Client: What is the target, and where does the binder sit?

Consultant: It is a DUF985 domain-containing protein from Parvularculaceae. The binder, a nanobody, is modelled against a site made of an N-terminal helix, neighbouring strands and loops. All structures and effects on binding here are computed, and none has been checked by experiment.

Client: The target sequence is: MRQLTAEDVIAEFRLLPHPFDGWYARIETSVAHPVRYHYLIRSGEYAAWHRTGGRLVVTHIDGAPLTLTLSDGGRATRSHILHESREHSCMVEDTEWRTWESLGHWSLMIVSAERKSHFLRWSLAPDDWHPEPG

The starting nanobody is: QVQLVESGGGLVQPRGSLRLSCAASGFTSSILAMSWYRQAPGKEREMVSTIYIRPGVTNYSDSVKGRFTISRDNAKNTVYLHMNSLKPEDTAVYYCNAAGPSSPPWGQGTQVTVSS

Structure prediction before any mutation:
């Protein structure tokens, strides 16, 4: 029995590289409310600290657990481990800096938003920035 | 190789109900998601509903949300589409699909016809 690889999932869902890590594509629907994207991140990849243009809901779909770390306004962080056997979705406000990484070979999520700009518009933190120690 | 068998289509009156079945066999452990699509004459095939196998998360197109329910019987590797409050615009050939590296090509589908 062959194990699924990240490359299998990328090919199946026709995912495109994201500018600062990961792979994504819009999930086609006849009407987009909410707009949904597949998002995959591999071992050794991580989303650099960033914010987006609006509220997102991140839902774990398959693969290894995902660590999602949030900082409201750059202050002390809080972390969620997203997986089917634990918390499987988390709401992320546009005021929260976030980063995430897979705890295994890959993690597949659905990112839901009210409009495309809530996900597709983003701001990276400066290269050496990190939240303040708590 | 994954093999899929659609069944359960038929002729039904408006506001009626049907249950479609998609039975999967073969290398089913590689399946990421199972979906129903439909194609009416002269139209493109469109997504109706998807279930992601491991978490049981479901998605629906806006045209069927609230009327159709996708579900899975884990023991039988079978996915169902429970269609309620059927309308003439639901008339189409319904196709089952499995997302994953061993996904088969489109089958013959099962015809659903809603008429007065």
């Amino acid at each position: 029995m062959r194990q699924l690889t990240a490359e299998d999932v990328i090919a199946e869902f026709r995912l495109l590289p994201h500018p600062f890590d990961g792979w994504y594509a819009r999930i086609e629907t006849s009407v987009a409310h909410p707009v949904r994207y597949h998002y995959l991140i591999r071992s050794g990849e991580y989303a650099a600290w960033h914010r987006t243009g609006g509220r997102l809901v991140v839902t774990h779909i398959d693969g290894a657990p995902l660590t999602l770390t949030l900082s409201d306004g750059g202050r002390a962080t809080r972390s969620h481990i997203l997986h089917e056997s634990r918390e499987h979705s988390c709401m992320v406000e546009d005021t929260e800096w976030r980063t995430w990484e897979s705890l295994g070979h890959w993690s597949l999520m659905i990112v839901s938003a009210e409009r495309k700009s809530h996900f597709l518009r983003w701001s990276l933190a400066p290269d050496d920035w990190h939240p303040e120690p708590g | 190789q994954v093999q899929l068998v659609e069944s359960g289509g038929g002729l039904v009156q408006p506001r009626g109900s049907l249950r479609l079945s998609c039975a999967a066999s073969g290398f089913t452990s590689s399946i990421l998601a199972m979906s129903w699509y439909r194609q009416a004459p002269g139209k493109e095939r469109e997504m109706v509903s998807t279930i992601y196998i491991r978490p049981g998360v479901t998605n629906y197109s806006d045209s069927v949300k609230g009327r159709f329910t996708i579900s899975r019987d884990n023991a039988k590797n079978t996915v169902y589409l429970h269609m309620n409050s059927l309308k003439p615009e639901d008339t189409a050939v319904y196709y089952c699909n499995a997302a994953g590296p061993s996904s088969p090509p489109w089958g013959q589908g099962t015809q659903v016809t809603v008429s007065s």

Numbering runs sequentially along each chain, with no antibody scheme. What does Ala99Gln in CDR3 do?

Consultant: This mutant scores below the start, so it is dropped. The binder's Ala99 rests against Glu12 and Phe13 on the target helix. With the longer, polar glutamine, no reliable pose emerges, leaving no new contacts to explain the loss.

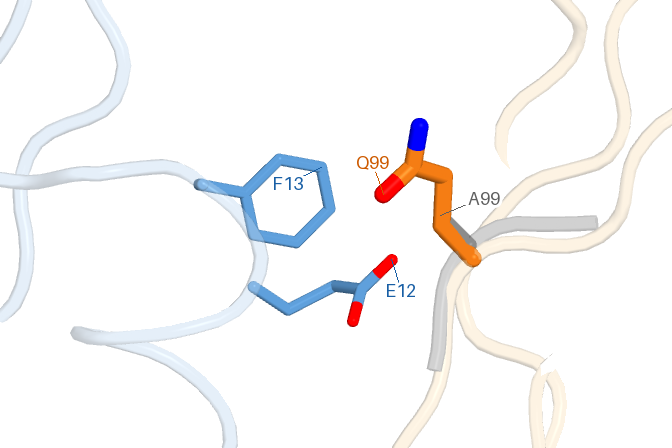
Ala99Gln is shown with the old side chain in gray, the new one in orange, and target Glu12 and Phe13 in blue. Dashes in these pictures mark polar contacts in a single prediction; the discussion ignores those that don't recur across predictions.

Client: And Ala99Gln together with Leu32Ile in CDR1?

Consultant: The pair scores above the start and becomes the best design so far. Ile32 keeps leucine's contacts with target Leu4, Val9, Phe13 and Asp62, while Gln99 lies against Glu12 and Phe13. Binder Ser103 gains a hydrogen bond to target Glu12. Since Gln99 alone loses ground, Ile32 makes the difference in this background, perhaps because its branching fits the largely hydrophobic patch better. Whether it would help alone is unknown.

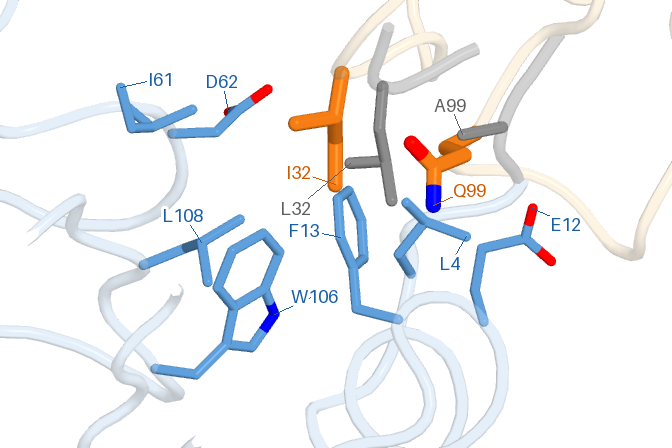
Leu32Ile and Ala99Gln appear among target residues including Leu4, Glu12, Phe13 and Asp62.

Client: What about Pro55Ser in CDR2?

Consultant: It scores above the double mutant and is carried forward. Serine keeps proline's contact with target Ile61 and adds a hydrogen bond to its backbone, a plausible source of the gain. Binder Val57 also meets Ile61, and binder Pro101 meets target Asp8. Meanwhile, binder Ser30 eases away from target Leu4, and binder Arg54 loses a salt bridge to target Glu84.

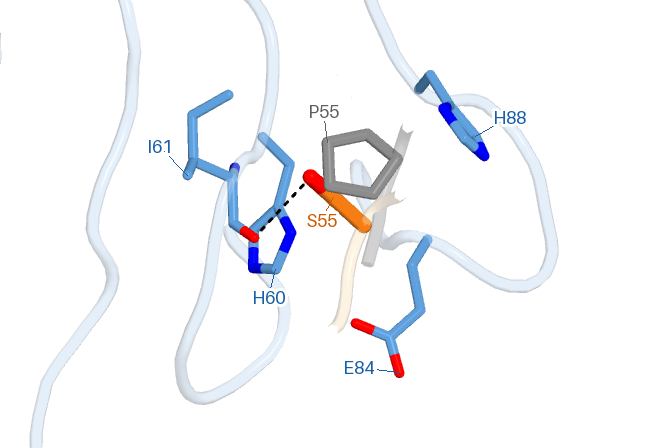
Pro55Ser is shown beside target His60, Ile61, Glu84 and His88.

Client: How does Ser29Phe in CDR1 fare?

Consultant: It scores far below the best design so far. Ser29 only grazes target Met1 and Leu4, and the mutant has no dependable pose. There may be no room for an aromatic ring at this edge of the site.

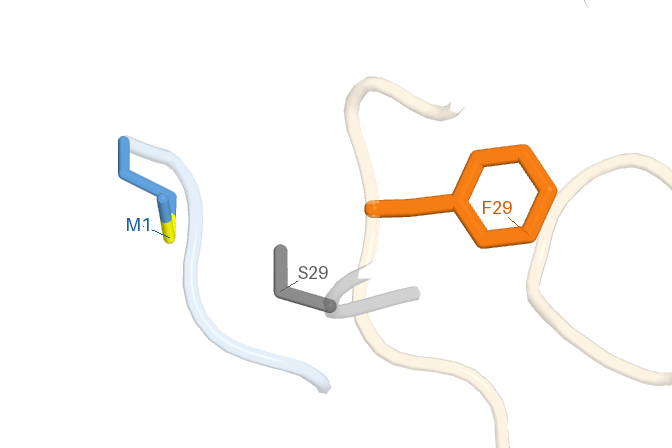
Ser29Phe is overlaid on the earlier design's pose near target Met1.

Client: What happens with Ile32Tyr?

Consultant: That swap scores far below the best design so far. In that design, Ile32 nestles against target Val9, Glu12 and Phe13, whereas the tyrosine mutant cannot be placed with confidence. A large ring tipped with a hydroxyl is probably too much for this patch.

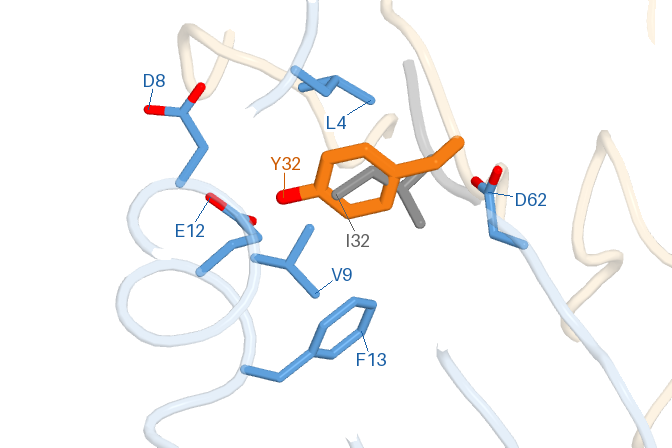
Ile32Tyr is laid onto the earlier pose, with target residues including Val9, Glu12 and Phe13.

Client: And Ser55Gln?

Consultant: Glutamine scores far below serine. Ser55 touches target Ile61 and hydrogen-bonds to its backbone, but the mutant yields no convincing complex. Glutamine can form hydrogen bonds too, so its length is the likelier problem.

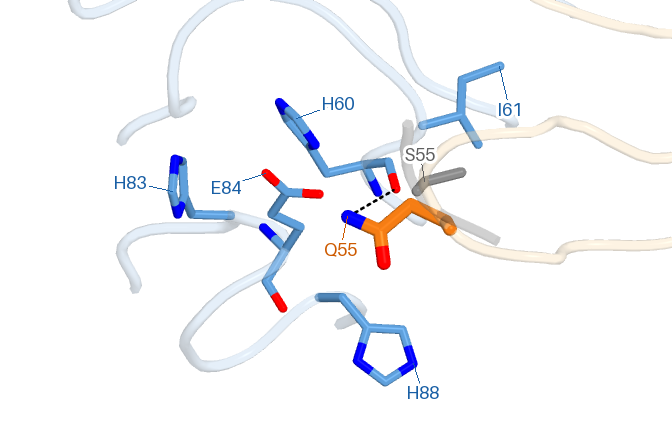
Ser55Gln appears with target His60, Ile61, His83, Glu84 and His88.

Client: What does Tyr52Leu in CDR2 do?

Consultant: The mutant scores far below the best design so far. Tyr52 lies against target Phe13, His38, Ile61 and Ile110, and hydrogen-bonds to His38. Leucine is hydrophobic but offers neither the flat ring nor the hydroxyl, which may be why no reliable pose remains.

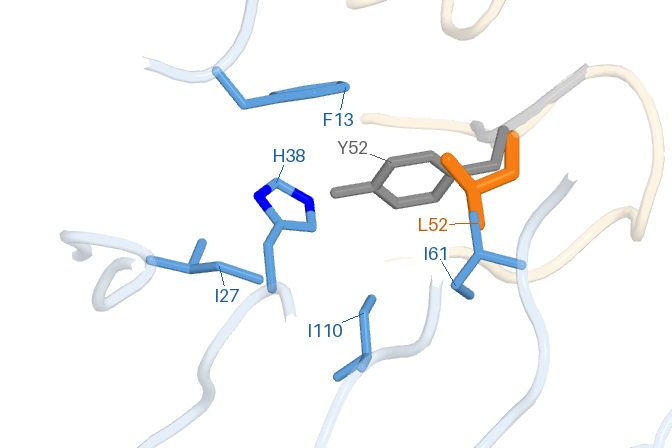
Tyr52Leu is superimposed on the earlier pose among target Phe13, Ile27, His38, Ile61 and Ile110.

Client: How about Phe27Gly in CDR1?

Consultant: It scores about level with the best design so far, so Phe27 stays. The ring touches target Met1, while glycine makes no lasting contact, and binder Ser103 picks up a hydrogen bond to target Glu12. The Met1 contact seems either minor or easily offset.

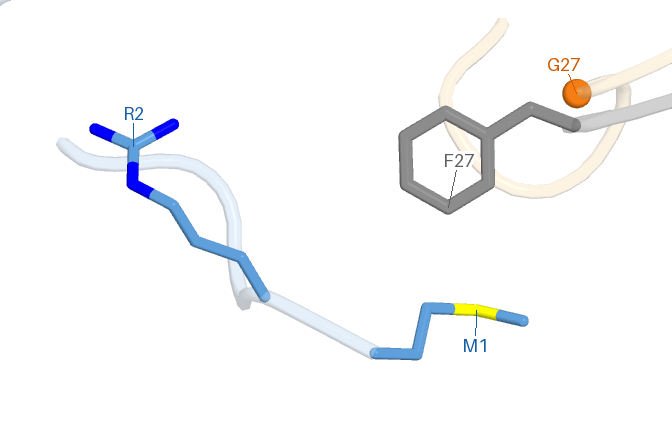
Phe27Gly is shown near target Met1 and Arg2.

Client: And Ile32Val?

Consultant: Valine scores below isoleucine and is not kept. Where Ile32 reaches target Val9, Glu12 and Phe13, Val32 reaches only Phe13. It has the same branching but is a carbon shorter, so it probably underfills the patch.

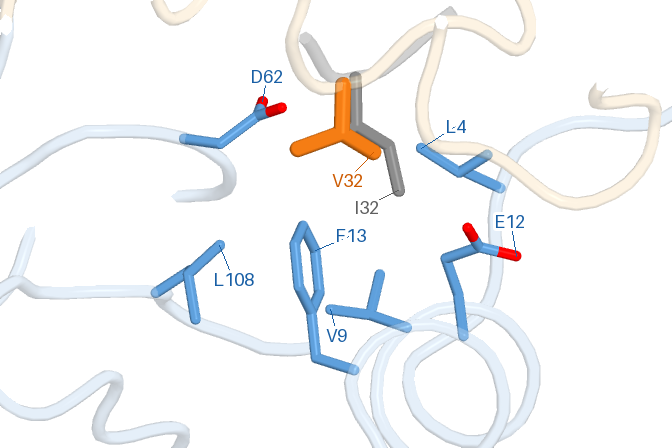
Ile32Val appears with target residues including Val9, Glu12 and Phe13.

Client: What comes of Ser29Gly?

Consultant: It scores much the same as the best design so far, which keeps its serine. The faint contact with target Met1 and Leu4 disappears. Binder Arg54 gains a salt bridge to target Glu84, and the binder's own Asp62 leaves target Val31 to hydrogen-bond with target Ser30. Taken with the phenylalanine result, this suggests that being small matters more at position 29 than making contact.

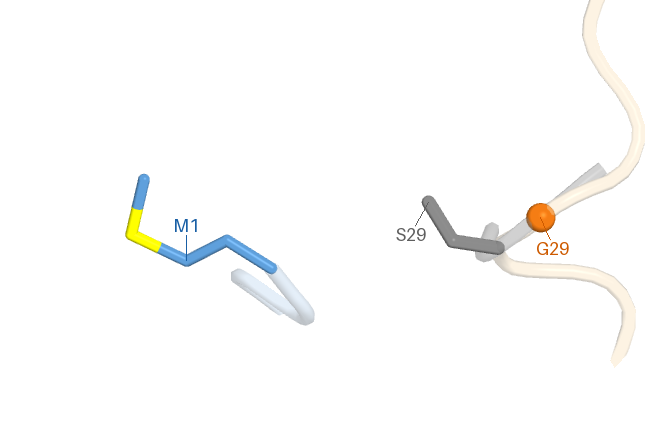
Ser29Gly is shown beside target Met1.

Client: What about Tyr52Trp?

Consultant: Tryptophan scores far below tyrosine. No trustworthy pose replaces the one in which Tyr52 hydrogen-bonds to target His38 amid hydrophobic neighbours. Since leucine also does badly, neither hydrophobicity nor aromaticity seems enough. The site may need tyrosine's shape, its hydroxyl or both.

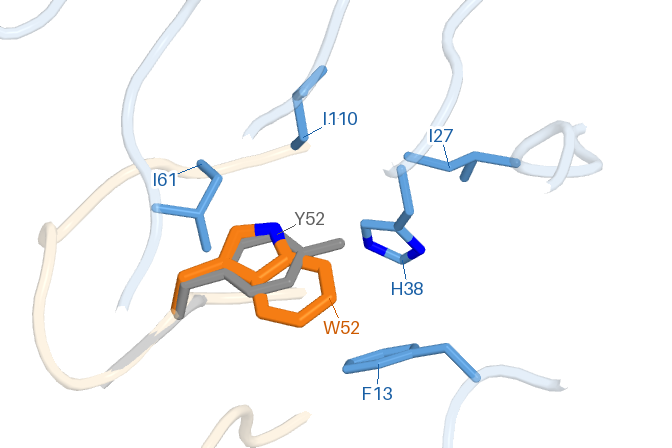
Tyr52Trp is overlaid on the earlier pose among target Phe13, Ile27, His38, Ile61 and Ile110.

Client: And Ser55Arg?

Consultant: This one scores far below the best design so far. It gives up the serine that bonds to the backbone of target Ile61, and its placement is uncertain. Although target Glu84 is nearby, a positive charge apparently cannot make up for a long side chain, in line with the glutamine result.

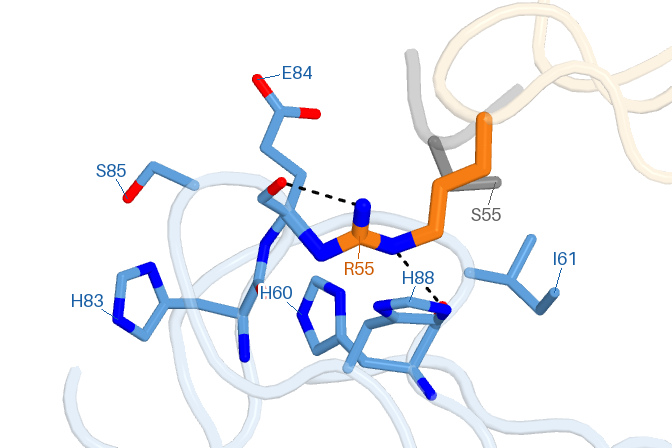
Ser55Arg appears with target residues including His60, Ile61, Glu84 and His88.

Client: How does Ile32Thr do?

Consultant: Threonine scores far below isoleucine. The fit against target Val9, Glu12 and Phe13 gives way to an unreliable pose. Threonine is about the size of valine yet costs more, which points to polarity as an added penalty.

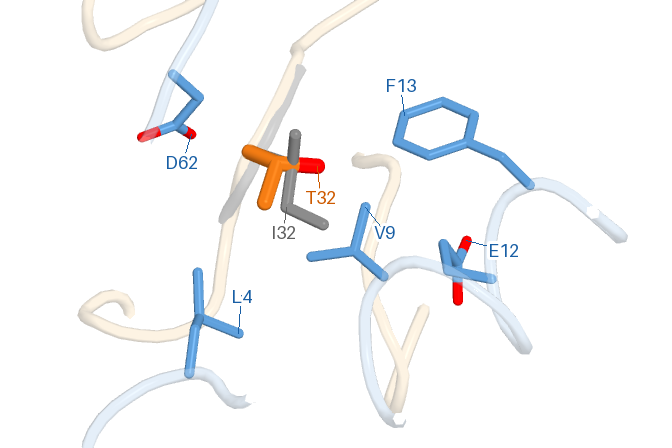
Ile32Thr is laid onto the earlier pose beside target Leu4, Val9, Glu12, Phe13 and Asp62.

Client: What is the effect of Val57Leu in CDR2?

Consultant: The swap scores far below the best design so far. Val57 leans on target Ile61, and with leucine the nanobody finds no clear position. Both residues are hydrophobic, so extra length or altered branching may be responsible, though the contacts cannot settle it.

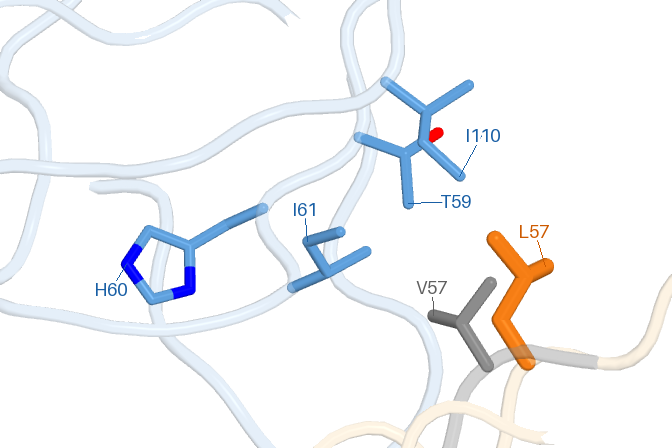
Val57Leu is shown with target Thr59, His60, Ile61 and Ile110.

Client: And Pro101Ala in CDR3?

Consultant: It scores above the best design so far and takes its place. Pro101 sits against target Leu4 and Asp8, whereas alanine merely brushes Leu4. However, binder Arg54 regains its salt bridge to target Glu84, and binder Ser103 its hydrogen bond to target Glu12. Removing the rigid proline may let the loop settle better. Each of those bonds also appears in a mutant that scores level, so neither is a sure explanation.

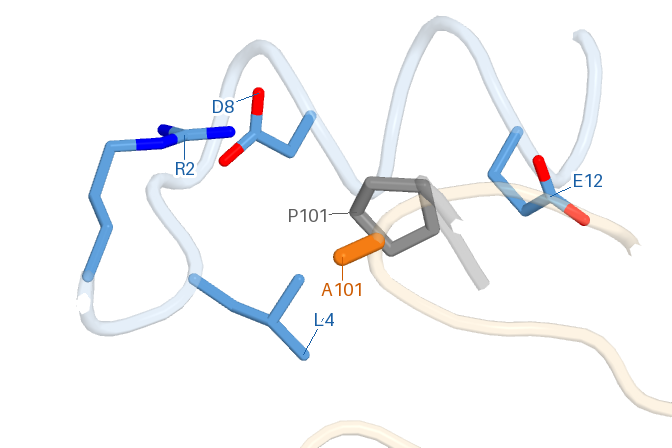
Pro101Ala appears beside target Arg2, Leu4, Asp8 and Glu12.

Client: What does Ser30Thr in CDR1 do?

Consultant: Threonine scores above serine, and the swap is kept. Ser30 skims target Leu4, and Thr30 lightly touches both Arg2 and Leu4. The extra methyl group might steady the loop, but such faint contacts do not explain the gain.

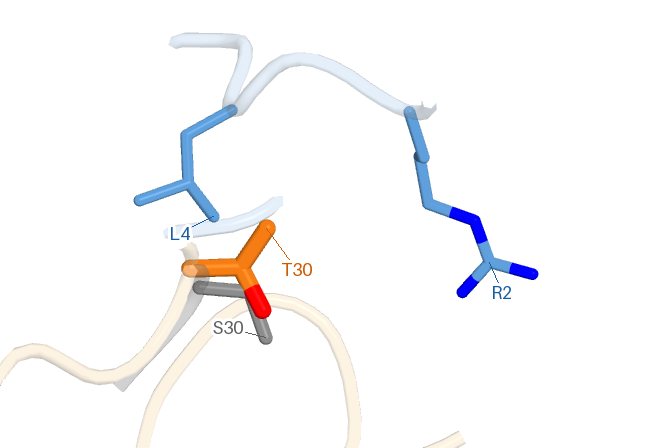
Ser30Thr is shown near target Arg2 and Leu4.

Client: Which design is best overall?

Consultant: The one carrying Ser30Thr, Leu32Ile, Pro55Ser, Ala99Gln and Pro101Ala. It scores far above the start, with moderate confidence in its predicted interface. Its sequence is: QVQLVESGGGLVQPRGSLRLSCAASGFTSTIIAMSWYRQAPGKEREMVSTIYIRSGVTNYSDSVKGRFTISRDNAKNTVYLHMNSLKPEDTAVYYCNAQGASSPPWGQGTQVTVSS

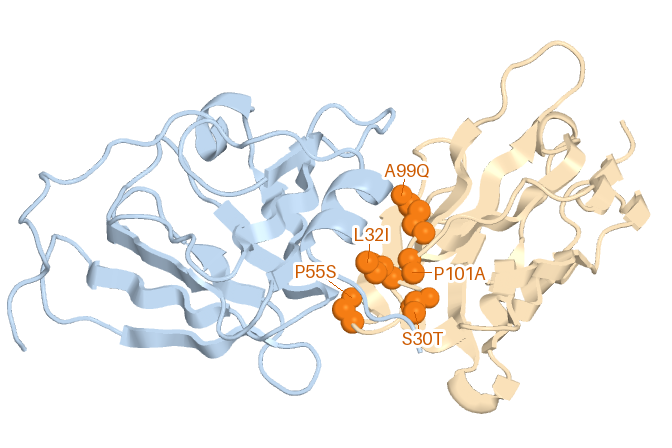
The whole final complex shows the target in pale blue and the binder in pale orange, with side chains that differ from the start as orange spheres.

Client: So what does this target want from a binder?

Consultant: The predictions favor a closely fitted hydrophobic centre. At binder position 32 they prefer isoleucine, against target Leu4, Val9, Phe13 and Asp62. At 52 they prefer tyrosine, hydrogen-bonded to target His38 and resting on Ile61 and Ile110. Compact residues suit the other positions touching Ile61: valine at 57 and serine at 55, although that serine's hydrogen bond is not seen in the final model.

Polar contacts surround this centre. Binder Arg54 forms salt bridges with target Asp62 and Glu84, binder Asn59 hydrogen-bonds to target Arg36, and binder Asp62 meets target Ser30 and Val31, though no swap tests these. Binder Gln99 lies on target Glu12 and Phe13 without a demonstrated benefit of its own.

At the binder's edge, the predictions favor threonine at 30, alanine at 101 and a small residue at 29. They argue against bulk at 29, long side chains at 55, leucine at 57, leucine or tryptophan at 52, and a shorter, polar or aromatic residue at 32.